User: The target is a lactococcin 972 family bacteriocin from Bacilli, and I have a 91-residue minibinder for it. Where does the binder sit?

Target: MLRNKKLGLLTTIGAAFLMAPTATVFAGNTGDTTWTNHYSVFSSEDHTPARRKSNGSAYSNKTKSCSVVYHTIWAALYDGRDVSAGHSYKSYAGQTTHLYNVATENYGKGVSVRINSRSFNNGSASGVWSPDSK

Starting binder: DSYDIENVIFSLEKRGEDYLARAYDLNGNLLEEKEMTLEEIEKVFRFLAEEAGVVFYILERDGNVVRIYAIPGKSDVEKFLKELREELKKQ

In silico complex, binder last:
Amino acid sequence: MLRNKKLGLLTTIGAAFLMAPTATVFAGNTGDTTWTNHYSVFSSEDHTPARRKSNGSAYSNKTKSCSVVYHTIWAALYDGRDVSAGHSYKSYAGQTTHLYNVATENYGKGVSVRINSRSFNNGSASGVWSPDSK
Amino acid sequence: DSYDIENVIFSLEKRGEDYLARAYDLNGNLLEEKEMTLEEIEKVFRFLAEEAGVVFYILERDGNVVRIYAIPGKSDVEKFLKELREELKKQ
């Protein structure tokens, strides 16, 4: 008389269940890189180099030097498509600006982005920026 | 150094289907020139009217060159662009 019980088997979930640390943290791409922009009346727009964006936070820009009075800046994709949702900003030398955008909301995390800018004055601006503020 | 739009005379010279756009100071020194399409030129005037707070006027036509100046004021830039297109058609 032996037993053959069938054990209808429970699938054991014990240890595997205990190993579910699932917080996905998308650390922002917050390190600064430099930019230099040039403006003239017939070539009034310039932009930063493109960088990948990790989360939905604002872009961060600091204009450090601005020989024009100010330059107008807004959030864009790497190719210049507008993701600012109509938010543009006048930026002066010494000013830090956080730029509203819908870049990752509309195109996903990791999308390549830039800051577009323009000035009606002949001159230049320079500074630092990051795709994520957080 | 930057320059004030009110201290600039613009000229548009027809070059085939496009234009040679030039900007001069009030002393006649060439500040900038670029070959541009009419669409690109119109974008420039719309931007300047919006951002610089100026009104544009056609100063004169000299053959296939149209000269334009600006003064401070509240712009109806689309009226100016219509007049500019009509003037450029005479070339």
């Amino acid at each position: 008389m032996l037993r053959n019980k069938k054990l209808g088997l429970l699938t054991t979930i014990g240890a595997a269940f205990l190993m579910a640390p699932t917080a996905t943290v998308f650390a922002g791409n917050t390190g600064d890189t430099t930019w230099t922009n040039h403006y003239s009346v017939f070539s009034s727009e310039d932009h930063t180099p493109a960088r990948r964006k990790s989360n939905g936070s604002a872009y961060s820009n600091k204009t450090k030097s601005c020989s024009v009075v100010y330059h107008t800046i807004w959030a864009a994709l790497y190719d210049g498509r507008d993701v600012s949702a109509g938010h543009s900003y006048k930026s002066y030398a010494g000013q830090t600006t956080h730029l509203y955008n819908v870049a990752t909301e509309n195109y996903g995390k990791g999308v390549s982005v830039r800051i577009n800018s323009r000035s009606f004055n002949n001159g230049s601006a320079s500074g630092v920026w990051s795709p994520d503020s957080k | 150094d930057s320059y004030d739009i009110e201290n600039v005379i613009f000229s548009l010279e027809k070059r085939g289907e496009d234009y040679l756009a030039r900007a001069y100071d009030l002393n006649g020194n060439l500040l900038e020139e670029k070959e541009m399409t009419l669409e690109e030129i119109e974008k420039v005037f719309r931007f300047l009217a919006e951002e610089a707070g100026v009104v544009f006027y056609i100063l004169e036509r000299d053959g296939n060159v149209v000269r334009i100046y600006a003064i401070p004021g509240k712009s109806d830039v689309e009226k100016f662009l219509k007049e500019l297109r009509e003037e450029l058609k005479k070339q």

Reply: It covers two loop regions of the target, around F42 and F120. Target F42 is surrounded by F10, A21, A23, K34 and M36 from the binder's strands, while binder E32 hydrogen-bonds to target S40 and the backbone of V41 and F42. Target F120 lies against F47, L48, E51 and A52 of the binder's first helix. All structures and binding effects here are computed, and would take experiments to confirm.

User: What does E32D/E51D do to the binder?

Reply: Predicted binding is about the same, so the starting design stays. In the third strand, the shorter D32 keeps the hydrogen bonds to target S40, V41 and F42. In the helix, D51 still touches target F120 and adds a salt bridge to R118, with no net benefit for the pair.

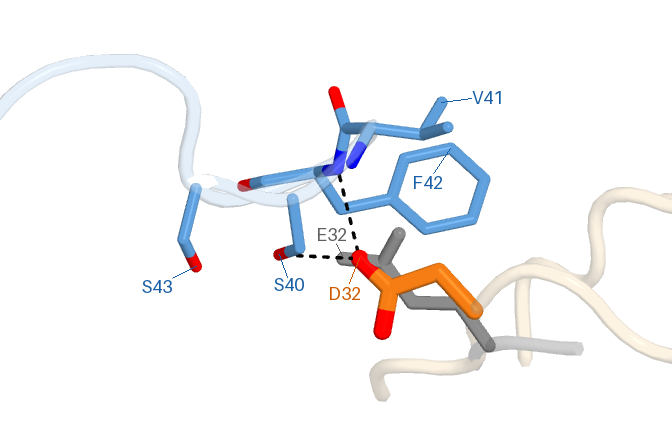
E32D is shown with the old side chain in gray, the new one in orange, and target S40, V41, F42 and S43 in blue. These views use one predicted model apiece and draw its polar contacts as dashes; the description keeps to bonds found in a majority of the models.

User: And E32Q alone?

Reply: That is a large predicted loss. The binder can no longer be placed reliably on the target. Glutamine is about the size of glutamate but uncharged, which suggests that the target loop favors a carboxylate, a good partner for backbone NH groups and a serine hydroxyl.

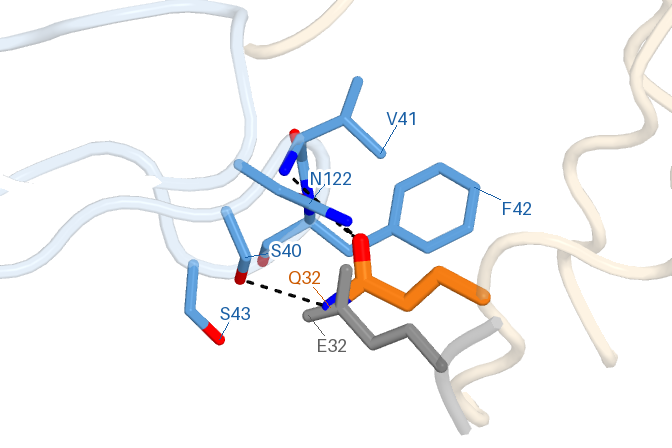
E32Q is shown with target S40, V41, F42, S43 and N122.

User: How does E32G/K34I fare?

Reply: It is a much poorer predicted binder, with no dependable bound arrangement. Glycine removes the carboxylate, and isoleucine cannot make the hydrogen bond from binder K34 to target S43. Either third-strand replacement could be responsible.

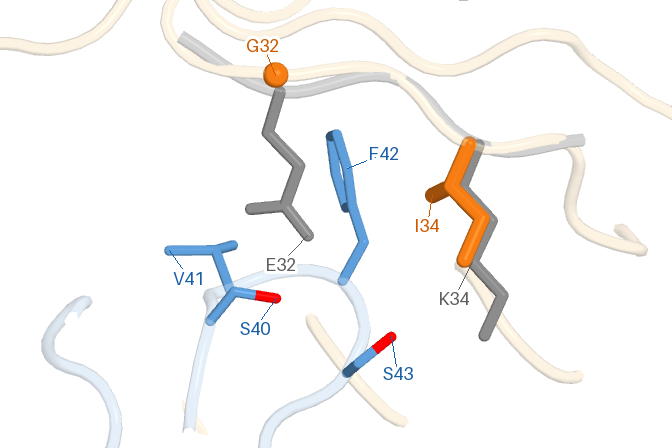
E32G/K34I is laid onto the earlier pose beside target S40, V41, F42 and S43.

User: What about K34Q/M36I?

Reply: Predicted binding falls sharply, and the binder's placement is uncertain. Both original side chains lie against target F42. A polar amide and a shorter, branched side chain may enclose that ring less well, though their effects cannot be separated.

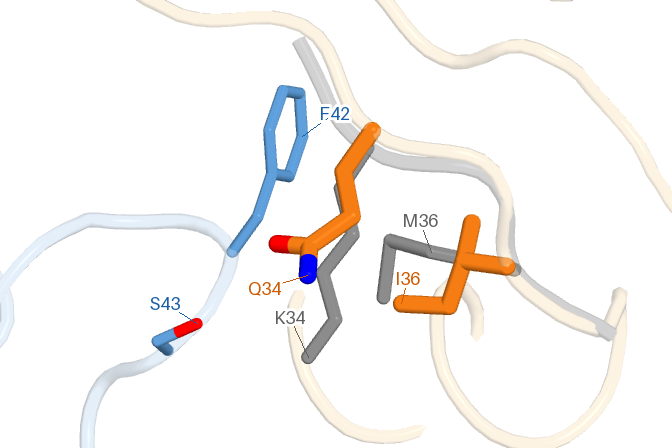
K34Q/M36I is laid onto the earlier pose beside target F42 and S43.

User: What happens with Y3L, in the N-terminal loop?

Reply: Predicted binding hardly changes, and the starting design remains the best design so far. Tyrosine touches target V41 and N122. Leucine keeps the N122 contact and makes a backbone hydrogen bond to target N121, so the ring seems dispensable.

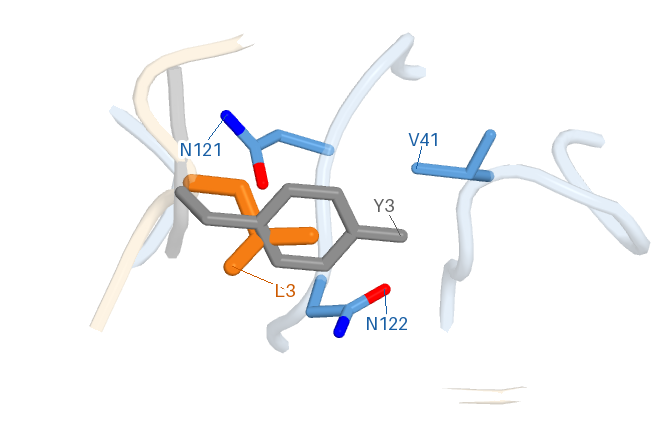
Y3L is shown with target V41, N121 and N122.

User: And I71K/S75T?

Reply: This variant is level with the start in predicted binding and is not kept. Binder positions 71, in the fifth strand, and 75, in a loop, have no lasting contact with the target before or after.

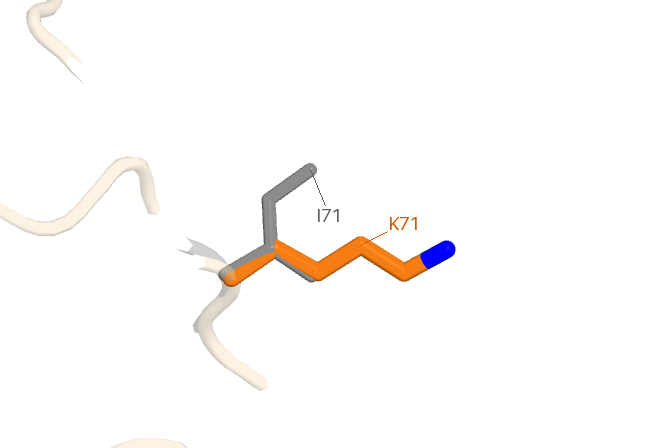
I71K is shown with the old binder laid onto the new pose and no target residue close enough to draw.

User: What does A23M do in the second strand?

Reply: It gives a predicted gain and becomes the best design so far. Alanine touches only target F42, whereas methionine reaches V41 too. Binder V44 also meets F42, although binder L48 loses target F120. The longer, flexible side chain probably fills spare room beside the two nonpolar loop residues.

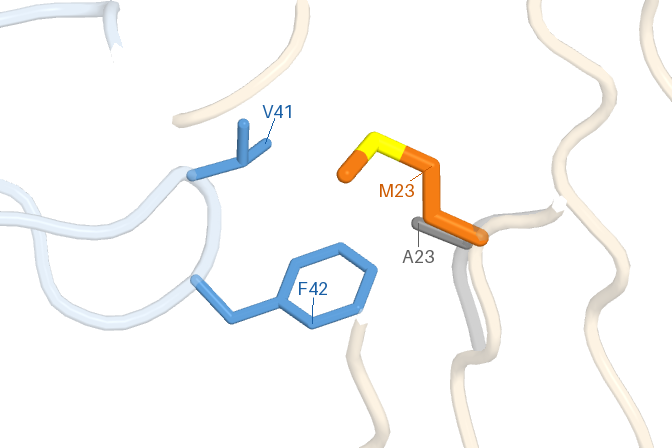
A23M is shown with target V41 and F42.

User: Building on A23M, what about Y3H/E32N?

Reply: The predicted loss is large, and no reliable pose emerges. Binder Y3 only grazes target N121 and N122 in the best design so far, while E32 holds the loop around target F42. The shorter, neutral asparagine is therefore the likelier cause, though it is not isolated.

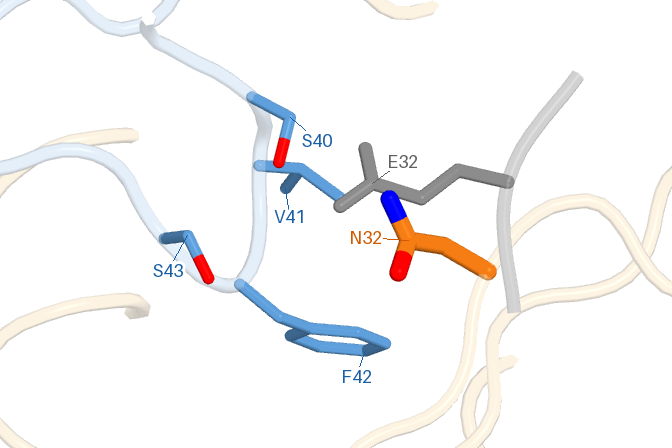
E32N is shown with target S40, V41, F42 and S43.

User: How about R22D/A52E?

Reply: It is a poorer predicted binder. Position 22, in the second strand, only skims target F42 either way. A52 rests on target F120, but glutamate gives that up and just brushes N121. A charge may suit this nonpolar spot badly, and a new salt bridge from binder K43 to target E45 does not rescue the pair.

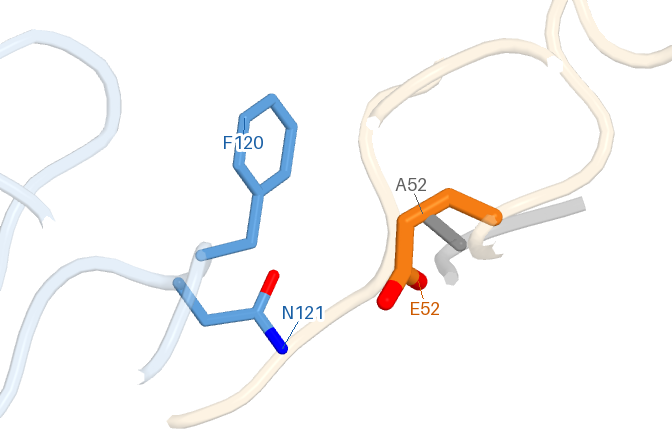
A52E is shown with target F120 and N121.

User: And E51Q by itself?

Reply: It brings a predicted loss. Glutamate lies against target F120, whereas glutamine makes only faint contact with target Y70, and binder A52 loses F120 as well. Poorer coverage of that ring is a plausible reason.

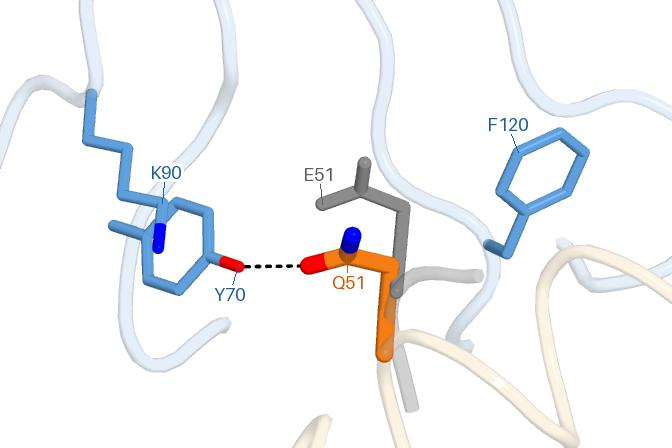
E51Q is shown with target Y70, K90 and F120.

User: What comes of R22Y/E32M?

Reply: A much poorer predicted binder, whose position on the target is unresolved. Binder R22 is marginal to the interface, so suspicion falls on methionine, which cannot reproduce E32's hydrogen bonds to the target loop.

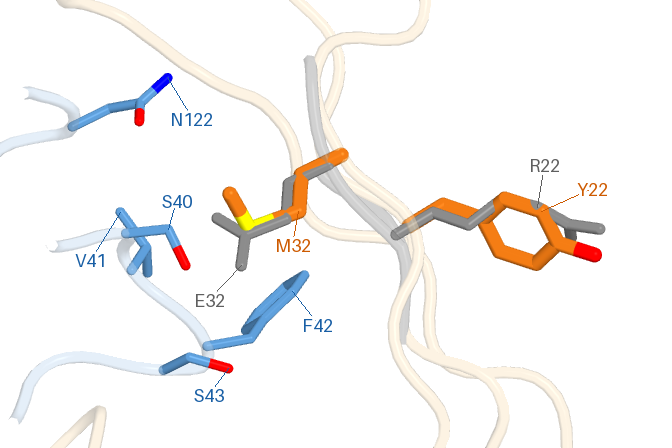
R22Y/E32M is laid onto the earlier pose beside target S40, V41, F42, S43 and N122.

User: And R22F/E32D?

Reply: This is a predicted loss, so A23M alone remains the best design so far. Binder F22, like the arginine, hardly reaches target F42. D32 keeps the hydrogen bonds but fits less closely against target S40 and V41. Aspartate is tolerated in E32D/E51D, however, so the cost could come from F22 or from the changed surroundings.

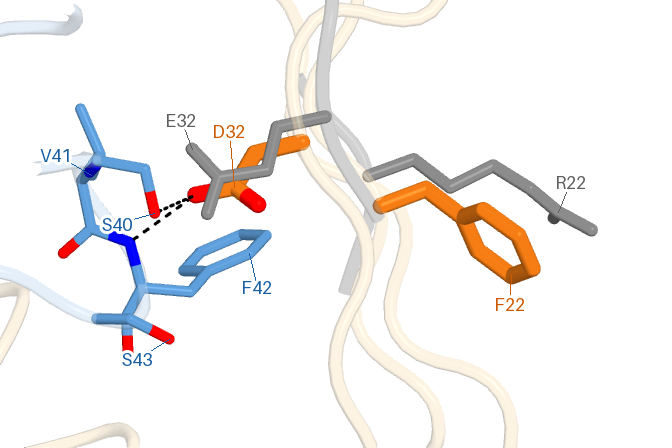
R22F/E32D is shown with target S40, V41, F42 and S43.

User: What does S2L/F47L do?

Reply: It makes a better predicted binder, and both replacements carry forward. In the N-terminal loop, position 2 goes from slight target contact to nothing steady. L47 keeps target F120 but gives up phenylalanine's contacts with S44, R118 and S119. Meanwhile, binder L48 gains target V41 and F120, and binder E51 settles against target R118. Leucine may let the helix seat better, though neither replacement is tested alone.

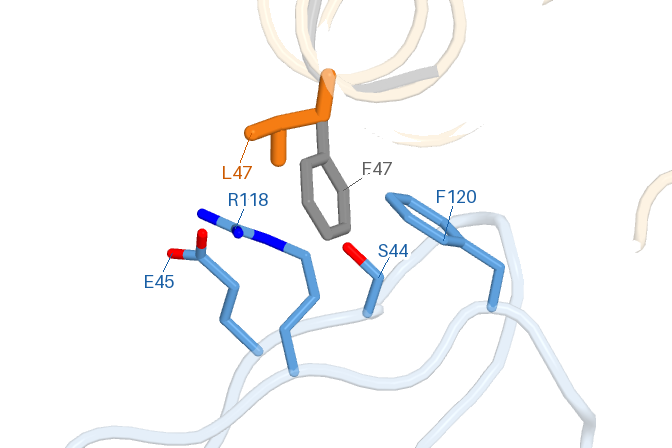
F47L is shown with target S44, E45, R118 and F120, with the old binder laid onto the new pose.

User: From there, what about E32Q/A52E?

Reply: Predicted binding drops steeply. Binder F10 and L48 both lose target V41, yet Q32 keeps the loop hydrogen bonds and E52 still touches target F120. These contacts explain little of so large a loss, but it agrees with the result for E32Q alone.

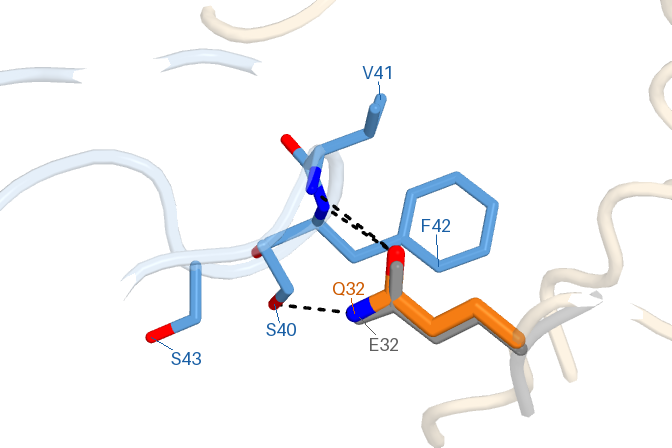
E32Q is shown with target S40, V41, F42 and S43.

User: How does D1L/L47A compare?

Reply: It is a far poorer predicted binder. At the N-terminus, L1 picks up a contact with target V69. A47 still touches target F120, but binder A52 loses that ring and E51 no longer rests against target R118. Alanine may be too small to support this face of the helix, although D1L could contribute.

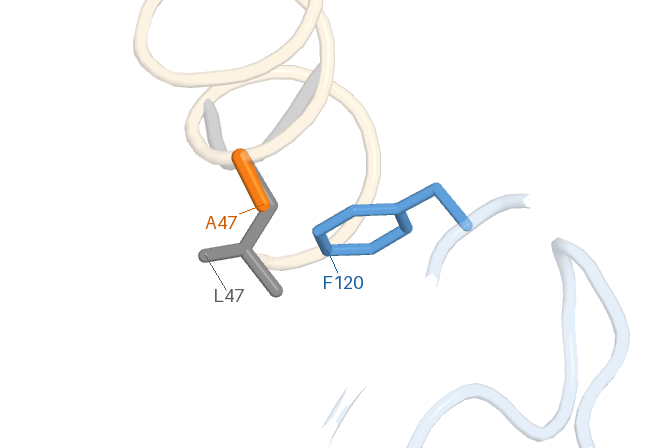
L47A is shown with target F120, with the old binder laid onto the new pose.

User: And L2V/L47Y?

Reply: Predicted binding is essentially unchanged, so both leucines stay. V2 reaches target V68 and N121. Y47 keeps target F120, adds S44, R118 and S119, and hydrogen-bonds to R118, but binder E51 loses its salt bridge to that arginine. The gains and losses may cancel.

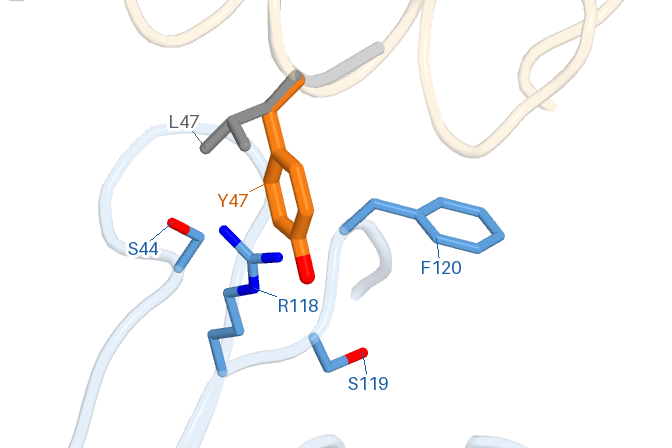
L47Y is shown with target S44, R118, S119 and F120, with the old binder laid onto the new pose.

User: What happens with D4N/E51Y?

Reply: There is a predicted gain, making this the best design so far. Loop position 4 merely loses a faint contact with target N121. Y51 lies against target R118 and F120 as glutamate does, without the salt bridge. An aromatic ring suits both arginine's flat charged group and phenylalanine, which may explain the gain, though D4N's share is unknown.

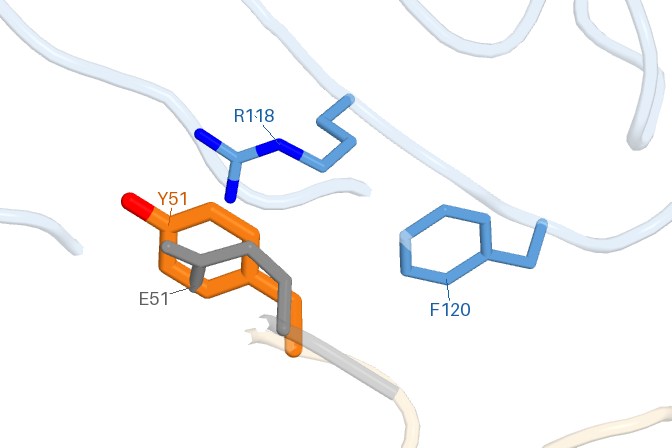
E51Y is shown with target R118 and F120.

User: What about M23W?

Reply: It causes a large predicted loss, so methionine stays. Tryptophan still touches target V41 and F42, but binder L48 loses V41 and binder K43 loses its salt bridge to target E45. The bulky, rigid ring probably overfills the space that methionine fits and disturbs the helix.

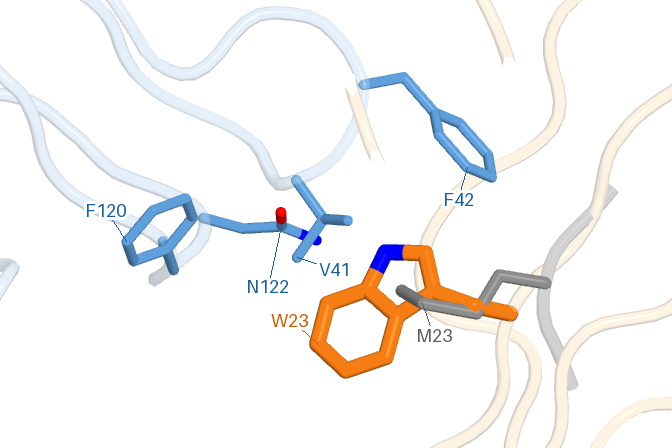
M23W is shown with target V41, F42, F120 and N122.

User: Which design is best overall?

Reply: The one carrying S2L/D4N/A23M/F47L/E51Y. It is a far better predicted binder than the start, with a confidently modelled interface.

Final binder: DLYNIENVIFSLEKRGEDYLARMYDLNGNLLEEKEMTLEEIEKVFRLLAEYAGVVFYILERDGNVVRIYAIPGKSDVEKFLKELREELKKQ

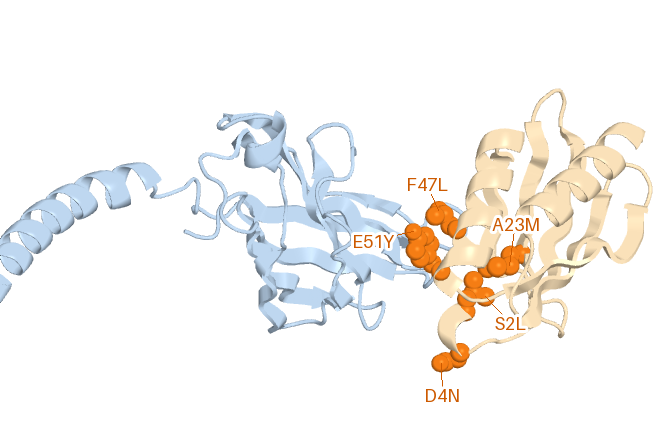
The final complex is shown with the target in pale blue, the binder in pale orange and the side chains that differ from the start as orange spheres.

User: What does this target want from a binder?

Reply: The predictions favor nonpolar cover for target F42 and F120, together with an acid that grips the loop from S40 to F42. Glutamate at binder position 32 is the safest choice for that grip. Aspartate is tolerated in one of its two pairings, and every variant with a neutral residue there shows a large predicted loss.

Around target V41 and F42, they favor a flexible, medium-sized hydrophobic side chain at binder position 23, with methionine ahead of alanine and far ahead of tryptophan. Binder F10, A21, K34, M36, V44 and L48 complete the enclosure, and K43 pairs with target E45 nearby.

Around target F120, they favor leucine or tyrosine at binder position 47, tyrosine at 51 and alanine at 52, though these preferences rest on paired replacements. They argue against glutamine at 51 and, less directly, against alanine at 47, glutamate at 52 and K34Q/M36I. Extra contacts from the binder's N-terminal loop bring no clear predicted benefit.